# Reshaping a minibinder against a dirigent protein

The target is a dirigent protein from a flowering plant, or possibly one domain of it. The site combines largely hydrophobic strands with surrounding loops and a short, charged helix.

Target sequence: MAKIFFPKFLLLSLTTFIFITTKTHSFIKPISPTNLGLHKPQKLSHLRFFFHDIIGGKNQTAVRVAASPTTEKSPTGFGAVVMMDDPLTEEPESDSKIVGRAQGIYASASQTEVGFLMVLNFAFTTGKYNGSVLSVLGRNKVDSAVREMPIVGGSGLFRFASGYAQASTHSIIGLEAIVEYNVYVFHY

The binder has 67 residues in four helices.

Starting sequence: ETFEKLLFGNEKFREFFLELRRLVREGGSREEIEKLIKEFFKENNVEFDSEEEREKAIQFFVFFANL

Predicted complex (target, then binder):
């Protein structure tokens, strides 16, 4: 009689322990959304700032880093790739408060239109969202009055962000384009 | 819009923009570049609602020809 009681207790305990320990060694584990704050309601935020793209001169913020052998023969500059590190300001004036930087690339991606592939990060440098990022991967047809591009994600306080950015040209003077951005994002 | 049709639906515009970009690459002055743009507008009877709109169009071409 002692053999039956002791083996049942030990067997049940070992089965539970083995089952638990084997599940903890996978590179993928289920977690609760509450561990990442996803139980909280999402916020809808509107960000407005001015993007300053300077493609030449002593204050240049964007530089062509690649081109096709045929880019110079293309009326749209197809195949040109530009690296940018552009300041974002609260107001259109160049000396207004800097709130972040737009960093990444844009490329002439149409053979027939002035249309750019935009791949960039809005890296914020002031206020609550200092160190947080919103990421854009979108199409920018620059001759349209308003251009809409998706927010494909974010980091820091913008983790799990989704939404859209609307760009409208404020001014173009010489080698500087100033673009108003209105960004609408869901985030936690 | 008339400006958008001028840019993308007109083979004469494409030839003009190629010439404009060549002038930029050859070191053309701002004045030479703007002159070429103004001549294109005149030759093609391009009309604008205001002088402000005409200047915006000129600056658009200057910027994107340098890109």
């Amino acid at each position: 009689m002692a053999k039956i009681f002791f083996p049942k207790f030990l067997l049940l305990s070992l089965t539970t322990f083995i089952f638990i320990t084997t599940k903890t060694h996978s590179f993928i584990k289920p977690i609760s959304p509450t561990n990442l704050g996803l139980h909280k309601p999402q916020k809808l935020s509107h960000l407005r700032f001015f993007f300053h793209d300077i493609i030449g001169g002593k204050n240049q913020t964007a530089v062509r880093v690649a081109a096709s052998p045929t880019t110079e023969k293309s009326p749209t500059g197809f195949g040109a790739v530009v690296m940018m590190d552009d300041p974002l300001t609260e107001e259109p004036e160049s000396d207004s408060k800097i709130v972040g930087r737009a960093q990444g690339i844009y490329a002439s991606a149409s053979q027939t239109e002035v249309g750019f592939l935009m791949v960039l990060n809005f890296a914020f440098t002031t206020g609550k969202y200092n160190g947080s990022v919103l990421s854009v991967l979108g199409r920018n047809k620059v001759d349209s009055a308003v251009r809409e591009m998706p927010i494909v994600g974010g980091s820091g306080l913008f983790r799990f962000a989704s939404g859209y950015a609307q760009a409208s040209t404020h001014s173009i003077i010489g080698l500087e384009a100033i673009v108003e951005y209105n960004v609408y994002v869901f985030h936690y | 819009e008339t400006f958008e049709k001028l840019l993308f639906g007109n083979e004469k515009f494409r030839e003009f923009f190629l010439e404009l970009r060549r002038l930029v690459r050859e070191g053309g002055s701002r004045e030479e570049i703007e002159k070429l743009i103004k001549e294109f507008f005149k030759e093609n009877n391009v009309e604008f609602d205001s002088e402000e709109e005409r200047e915006k169009a000129i600056q658009f071409f200057v910027f994107f020809a340098n890109l």

At the outset, binder helix 4 and its tail lie against target Ile55, Phe116 and Ile172. Helix 2 runs past target Glu72 to Pro75, and helix 1 reaches the target loops carrying Val114 and Asp143.

All structures and binding effects here come from prediction, not from experiments. Each variant is made from, and compared with, the best design so far, called the working design.

## 1. R21K

Binder Arg21, in helix 2, sits near the like charge of target Arg64. When introduced into this binder, R21K has essentially no effect on predicted binding.

Lys21 hydrogen-bonds to the backbone of target Thr71 and Ser74, and neither it nor binder Arg25 now crowds target Arg64. These exposed bonds may gain little over bonds to water. Arg21 stays.

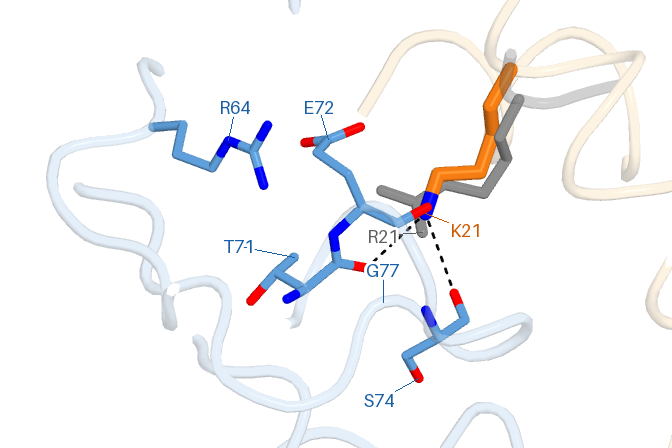
R21K, with the old side chain gray, the new one orange, and target Arg64, Thr71 and Ser74 among the residues in blue. In every panel, a dashed line is a polar contact in that particular model; the discussion ignores those that don't recur across predictions.

## 2. R14K/Q59A/L67K

Binder Arg14 rests on target Pro75, while Gln59 touches target Ile172 and bonds to the Gly174 backbone. The binder's terminal Leu67 nestles among target Ile55, Val82, Tyr106 and Phe116. The thing to know about R14K/Q59A/L67K is that it weakens the modelled interaction.

Lys14 and Ala59 keep their packing, but the Gly174 bond goes and binder Phe17 leaves Pro75. Lys67 pairs with target Asp53 and bonds to Tyr106, giving up Ile55 and Val82. Placing a charge in this greasy patch may cost more than the salt bridge repays, though no swap is isolated. None is kept.

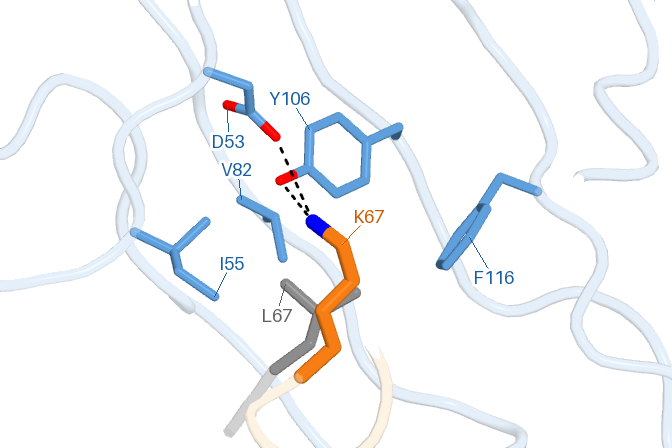
L67K among target Asp53, Ile55, Val82, Tyr106 and Phe116.

## 3. L67I

Binder Leu67, in that same hydrophobic patch, now changes alone. The short version for L67I: likely better binding, by prediction.

Ile67 keeps target Ile55, Tyr106 and Phe116, loses Val82, and hydrogen-bonds through its backbone to target Arg64. Branching closer to the backbone may seat the terminus better while keeping it nonpolar. This becomes the working design.

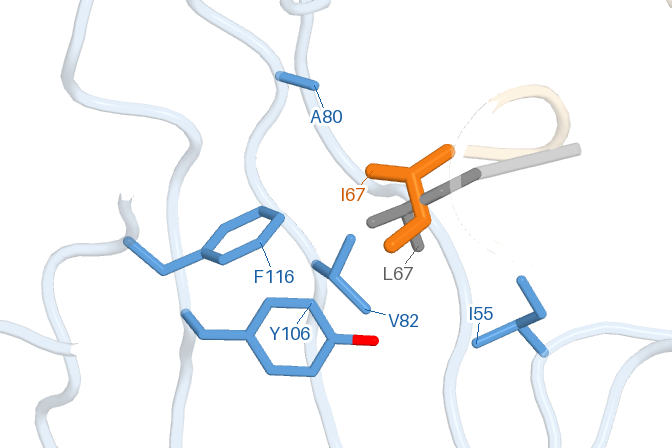
L67I among target Ile55, Val82, Tyr106 and Phe116.

## 4. E11P/R14Y/L18S/R30L

In binder helix 2, Glu11 has no lasting partner, Arg14 touches target Pro75, and Leu18 covers target Lys73 to Pro75. Arg30, in helix 3, grazes target Gly174 and Leu175. The predicted interaction between the target and this variant benefits.

Leu30 settles on Leu175, Ser18 bonds to the Lys73 backbone, Tyr14 stays on Pro75, and Pro11 remains off the interface. Binder Phe3 also gains target Val114, and binder Glu4 pairs with target Lys141, albeit near the like-charged Glu113. The new hydrophobic packing plausibly helps, but the credit cannot be divided. All four swaps carry forward.

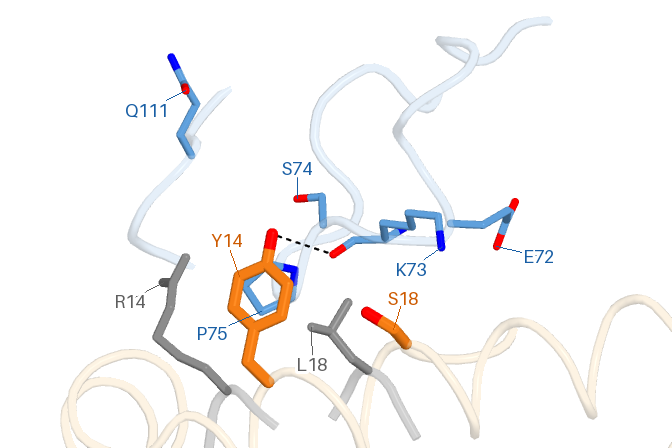
L18S and R14Y beside target Lys73, Ser74 and Pro75.

## 5. F8L

Binder Phe8, in helix 1, now leans on target Thr112. What F8L does to computed binding is leave it about as is.

Leu8 only brushes target Thr112 and Glu113, suggesting that the ring contributes little in this arrangement. The working design is unchanged.

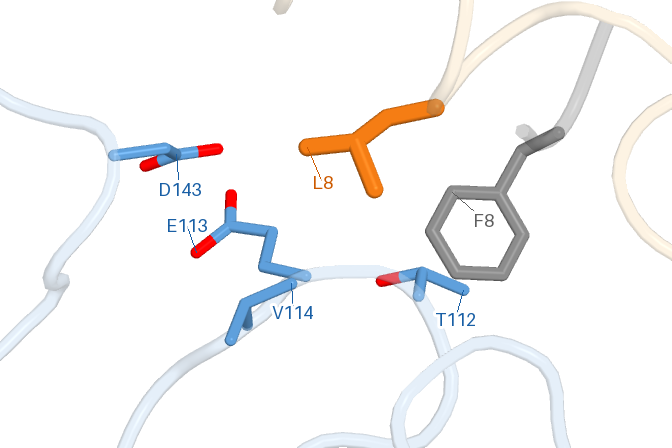
F8L near target Thr112 and Glu113, with the old binder laid onto the new pose.

## 6. L7V/F8L/Y14R

Binder Leu7 and Tyr14 both touch target Pro75, and Phe8 touches target Thr112. The L7V/F8L/Y14R variant is predicted to be a stronger binder than the working design.

Val7 nearly leaves Pro75, the restored Arg14 stays on it, and Leu8 now fits against target Pro75, Thr76 and Glu113. Binder Glu4 gains a bond to the target Val114 backbone. Since F8L alone is neutral, its companions seem necessary, perhaps because a smaller residue 7 lets helix 1 resettle. All three are adopted.

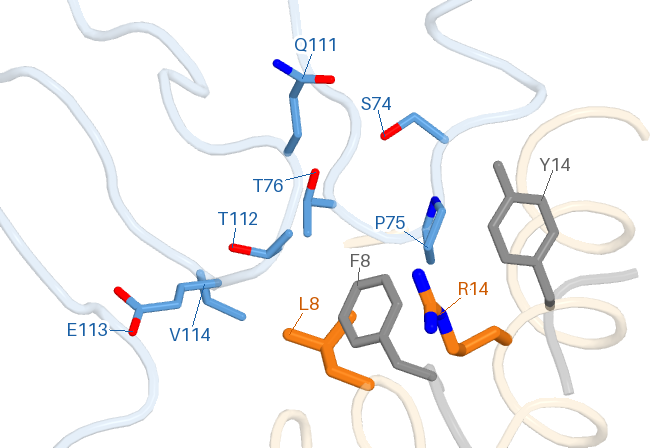
F8L and Y14R beside target Pro75, Thr76, Thr112 and Glu113.

## 7. F3L/R21S/L30N/F63Y

Binder Phe3 contacts target Val114 and Asp143, Arg21 meets target Gly77, and Leu30 meets target Leu175. Phe63, in helix 4, is cradled by target Ile55, Ile172 and Leu175 to Ala177. When introduced together, these swaps severely impair predicted binding.

Leu3 and Asn30 disengage, Ser21 only grazes target Glu72, and the binder's N-terminus loses hydrogen bonds. Tyr63 keeps the ring's packing and adds a bond to target Asp53. The scattered losses could explain the drop, as could the cost of burying a hydroxyl. The variant is dropped.

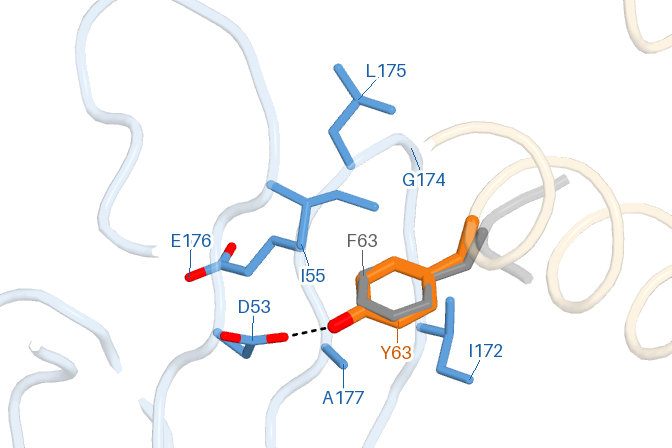
F63Y among target Asp53, Ile55, Ile172 and Leu175.

## 8. R21M/R22P/R25H/F63Q

Along binder helix 2, Arg21 touches target Gly77, Arg22 skims target Glu72 and Lys73, and Arg25 lies against target Arg64 while pairing with Glu72. Binder Phe63 fills its hydrophobic pocket. The thing to know about this set is that it greatly weakens the predicted interaction.

No reliable placement emerges, so new contacts cannot be read. Proline may disrupt helix 2, and glutamine is probably a poor substitute for a buried ring. Nothing carries forward.

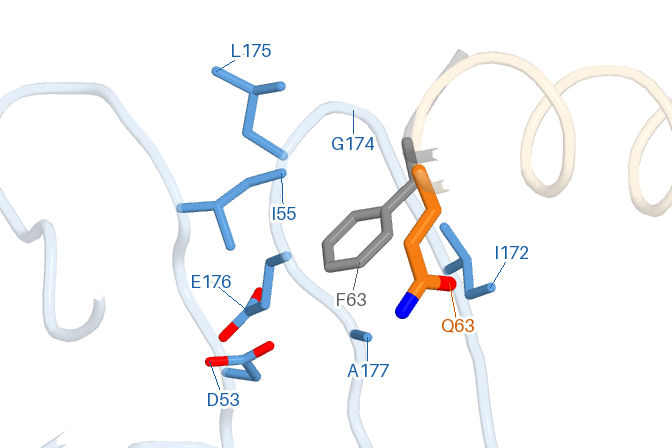
F63Q near target Ile55, Ile172 and Leu175, with the variant laid onto the earlier design's pose.

## 9. F3Y/E4L/L30D

Binder Phe3 rests on target Val114, and Leu30 on target Leu175. Binder Glu4 pairs with target Lys141 and hydrogen-bonds with Val114 and Asp143. The short version for F3Y/E4L/L30D: much worse binding is expected.

Tyr3 and Asp30 find no stable partner, and binder Leu8 slips off target Pro75 and Thr76. Leu4 touches Asp143 but cannot replace a carboxylate's bonds. Helix 1 appears to lose its register, and aspartate probably suits Leu175 poorly. The working design stands.

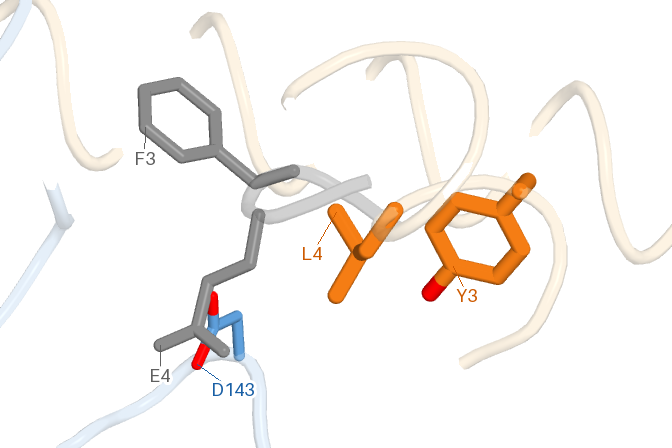
E4L and F3Y near target Asp143, with the old binder laid onto the new pose.

## 10. R21S/L30F/F63Y

Binder Arg21 again starts on target Gly77, Leu30 on target Leu175, and Phe63 in its pocket. The modelled interaction between the target and this variant suffers badly.

Tyr63 again bonds to target Asp53, Ser21 scarcely reaches target Glu72, and Phe30 makes no lasting contact despite being hydrophobic. Binder Phe3 is retained this time, so a large loss does not require changing it. The three swaps cannot be separated, and all are discarded.

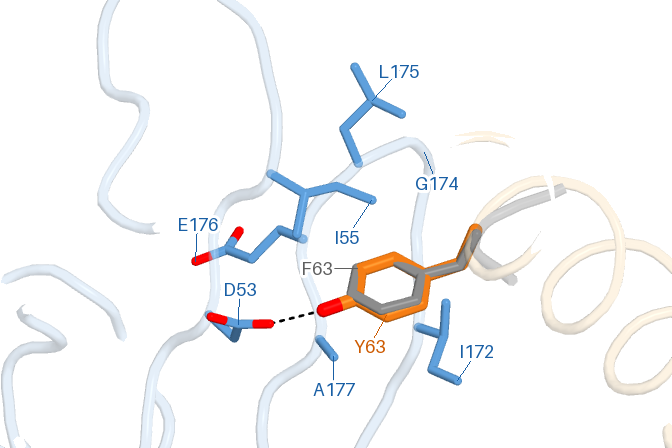
F63Y beside target Asp53, Ile55, Ile172 and Ala177.

## 11. R21M

Binder Arg21 touches target Gly77 and sits near the positive charge of target Arg64. What R21M does to predicted binding is weaken it.

Met21 just brushes target Glu72. Farther off, binder Glu4 loses its bonds to target Val114 and Asp143, and Leu8 leaves target Thr76. Given that lysine was tolerated earlier, a long side chain that can donate hydrogen bonds seems to matter more than relieving repulsion. Arg21 remains.

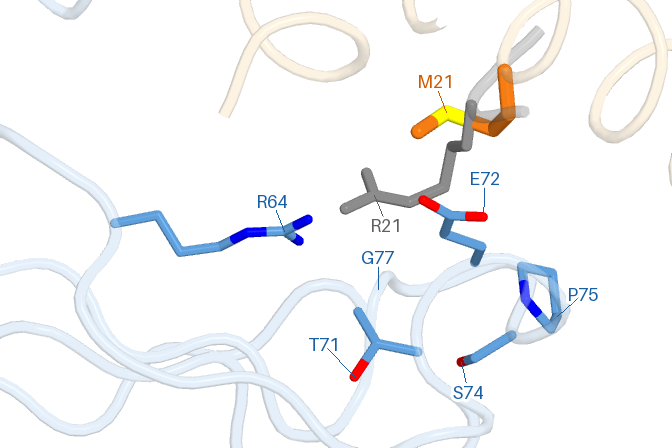
R21M beside target Arg64, Glu72 and Gly77.

## 12. S18L

Binder Ser18 touches target Lys73 and bonds to its backbone. The S18L variant is about the same as the working design in computed binding.

The restored leucine spreads over target Lys73, Ser74 and Pro75, apparently an even trade of a hydrogen bond for packing. This suggests that L18S was not the main gain in variant 4. Serine stays.

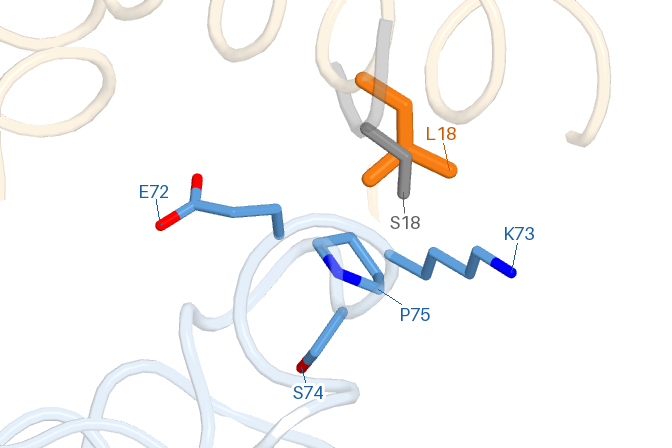
S18L against target Glu72, Lys73, Ser74 and Pro75.

## 13. T2S

Binder Thr2, at the start of helix 1, bonds through its backbone to target Asp143. When introduced into this binder, T2S impairs predicted binding.

Ser2 hardly reaches Asp143, binder Glu1 loses its backbone pairing with that residue, and binder Phe3 and Glu4 lose contacts with target Val114. Removing one methyl group has wide effects, perhaps because threonine's branching organizes the helix start. Thr2 is retained.

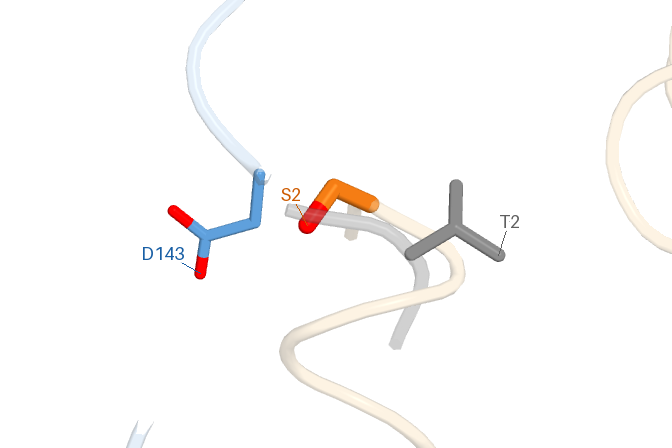
T2S beside target Asp143.

## 14. N66F

Binder Asn66, at the end of helix 4, lies against target Leu175. The thing to know about N66F is that it strengthens the predicted interaction.

Phe66 keeps Leu175 and also reaches target Ile55. The ring likely extends the hydrophobic surface beside binder Phe63, covering nonpolar residues that an amide matches poorly. This becomes the working design.

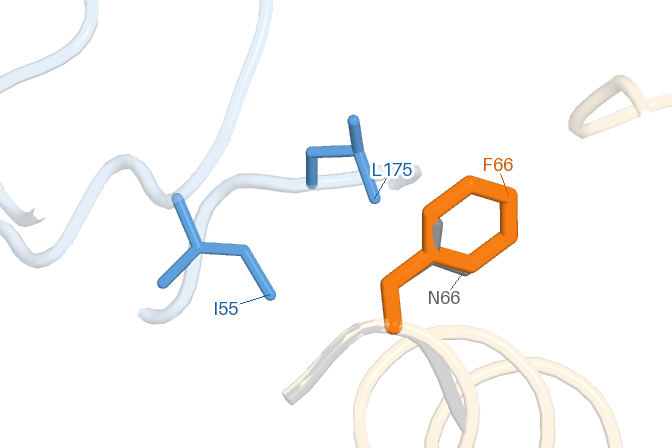
N66F with target Ile55 and Leu175.

## 15. S18L/L30S/I37T

Binder Ser18 bonds to target Lys73. In helix 3, Leu30 covers target Gly174 and Leu175, while Ile37 has no regular target contact. The short version for S18L/L30S/I37T: far worse binding is predicted.

The binder adopts a different pose, with Leu18 out of contact and Ser30 only skimming its former partners. Because S18L alone was neutral, suspicion falls on lost packing at position 30, or on Thr37 loosening the binder's own fold. None is kept.

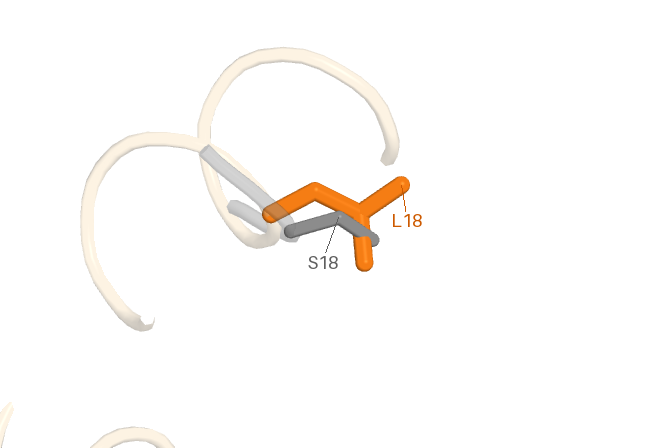
S18L, with the old binder laid onto the new pose and no target residue drawn.

## 16. Q59R

Binder Gln59 touches target Ile172 and bonds to the Gly174 backbone. The computed interaction between the target and the Q59R variant is essentially unaffected.

Arg59 keeps the packing without the hydrogen bond, which therefore looks dispensable. Gln59 stays.

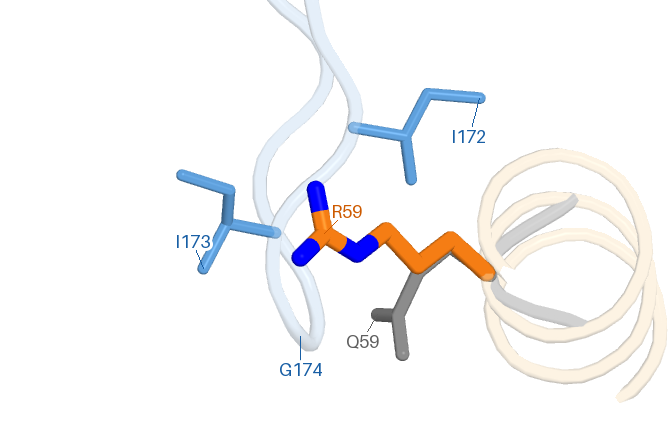
Q59R beside target Ile172, Ile173 and Gly174.

## 17. E1F/S18T/Q59E/F60V

Binder Glu1 bonds through its backbone to target Asp143, Ser18 bonds to target Lys73, and Gln59 to target Gly174. Binder Phe60 spans target Val142, Asp143 and Ile172. What this combination does to modelled binding is weaken it.

Phe1 disengages, Thr18 touches Lys73 without the bond, and Glu59 lies on target Ile172 and Ile173. Val60 scarcely reaches Ile172, and binder Arg21 loses its backbone partners, target Ser74 and Pro75. Shrinking Phe60 is one plausible cause among several. The variant is set aside.

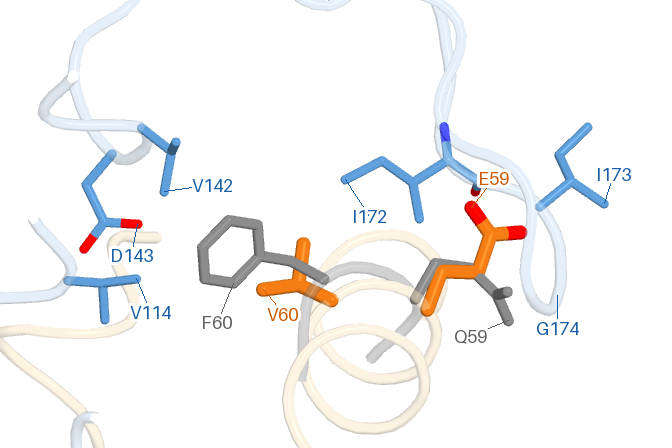
Q59E and F60V near target Val142, Asp143, Ile172 and Ile173.

## 18. E1H/F3W/R25N/F63N

Binder Glu1 holds target Asp143, Phe3 touches target Pro75 and Val114, Arg25 pairs with target Glu72, and Phe63 occupies its pocket. This variant is predicted to be a far weaker binder than the working design.

His1 and Trp3 lose steady contact, and Asn25 gives up the salt bridge. Asn63 bonds to the backbone of target Gly174 and Leu175 but retains packing only with Ile172. Those bonds probably cannot repay losses across three helices. The swaps are not adopted.

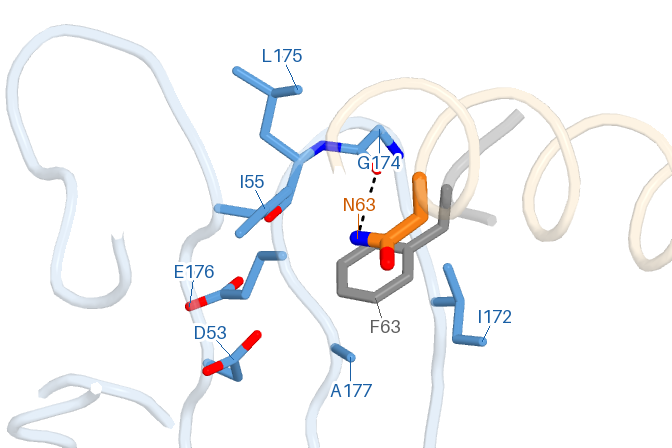
F63N among target Ile55, Ile172, Gly174 and Leu175.

## The resulting design and what this target wants

The best design overall is variant 14, predicted to bind far better than the start, with a confidently modelled interface. It carries L7V/F8L/E11P/L18S/R30L/N66F/L67I.

Final sequence: ETFEKLVLGNPKFREFFSELRRLVREGGSLEEIEKLIKEFFKENNVEFDSEEEREKAIQFFVFFAFI

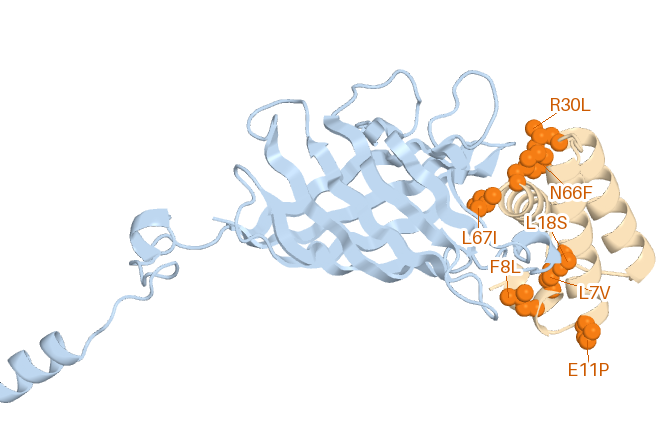
The final complex, with the target pale blue, the binder pale orange, and side chains that differ from the start as orange spheres.

The predictions favor a broad hydrophobic face at the binder's C-terminal end. Binder Phe60, Phe63, Phe64, Phe66 and Ile67 together cover target Ile55, Tyr106, Phe116, Val142, Ile172 and Leu175, with binder Leu30 alongside. The evidence is cleanest for Phe66 and Ile67, each a gain on its own.

Around that face, they favor specific geometry. Binder Thr2, Phe3 and Glu4 appear to hold the N-terminus against target Val114, Lys141 and Asp143. Binder Leu8, Arg14 and Phe17 surround target Pro75, while the long, basic Arg21 and Arg25 engage the neighboring target backbone and Glu72. Binder positions 18 and 59 are more forgiving, accepting leucine and arginine respectively.

The predictions disfavor serine at binder position 2 and methionine at 21. With less certainty, because these swaps come in groups, they also argue against replacing Phe3, Glu4, Leu30, Phe60 or Phe63, or placing a charge at 67. No variant that adds a polar side-chain group at 63 or 67 is predicted to bind better, even when that group finds a hydrogen bond.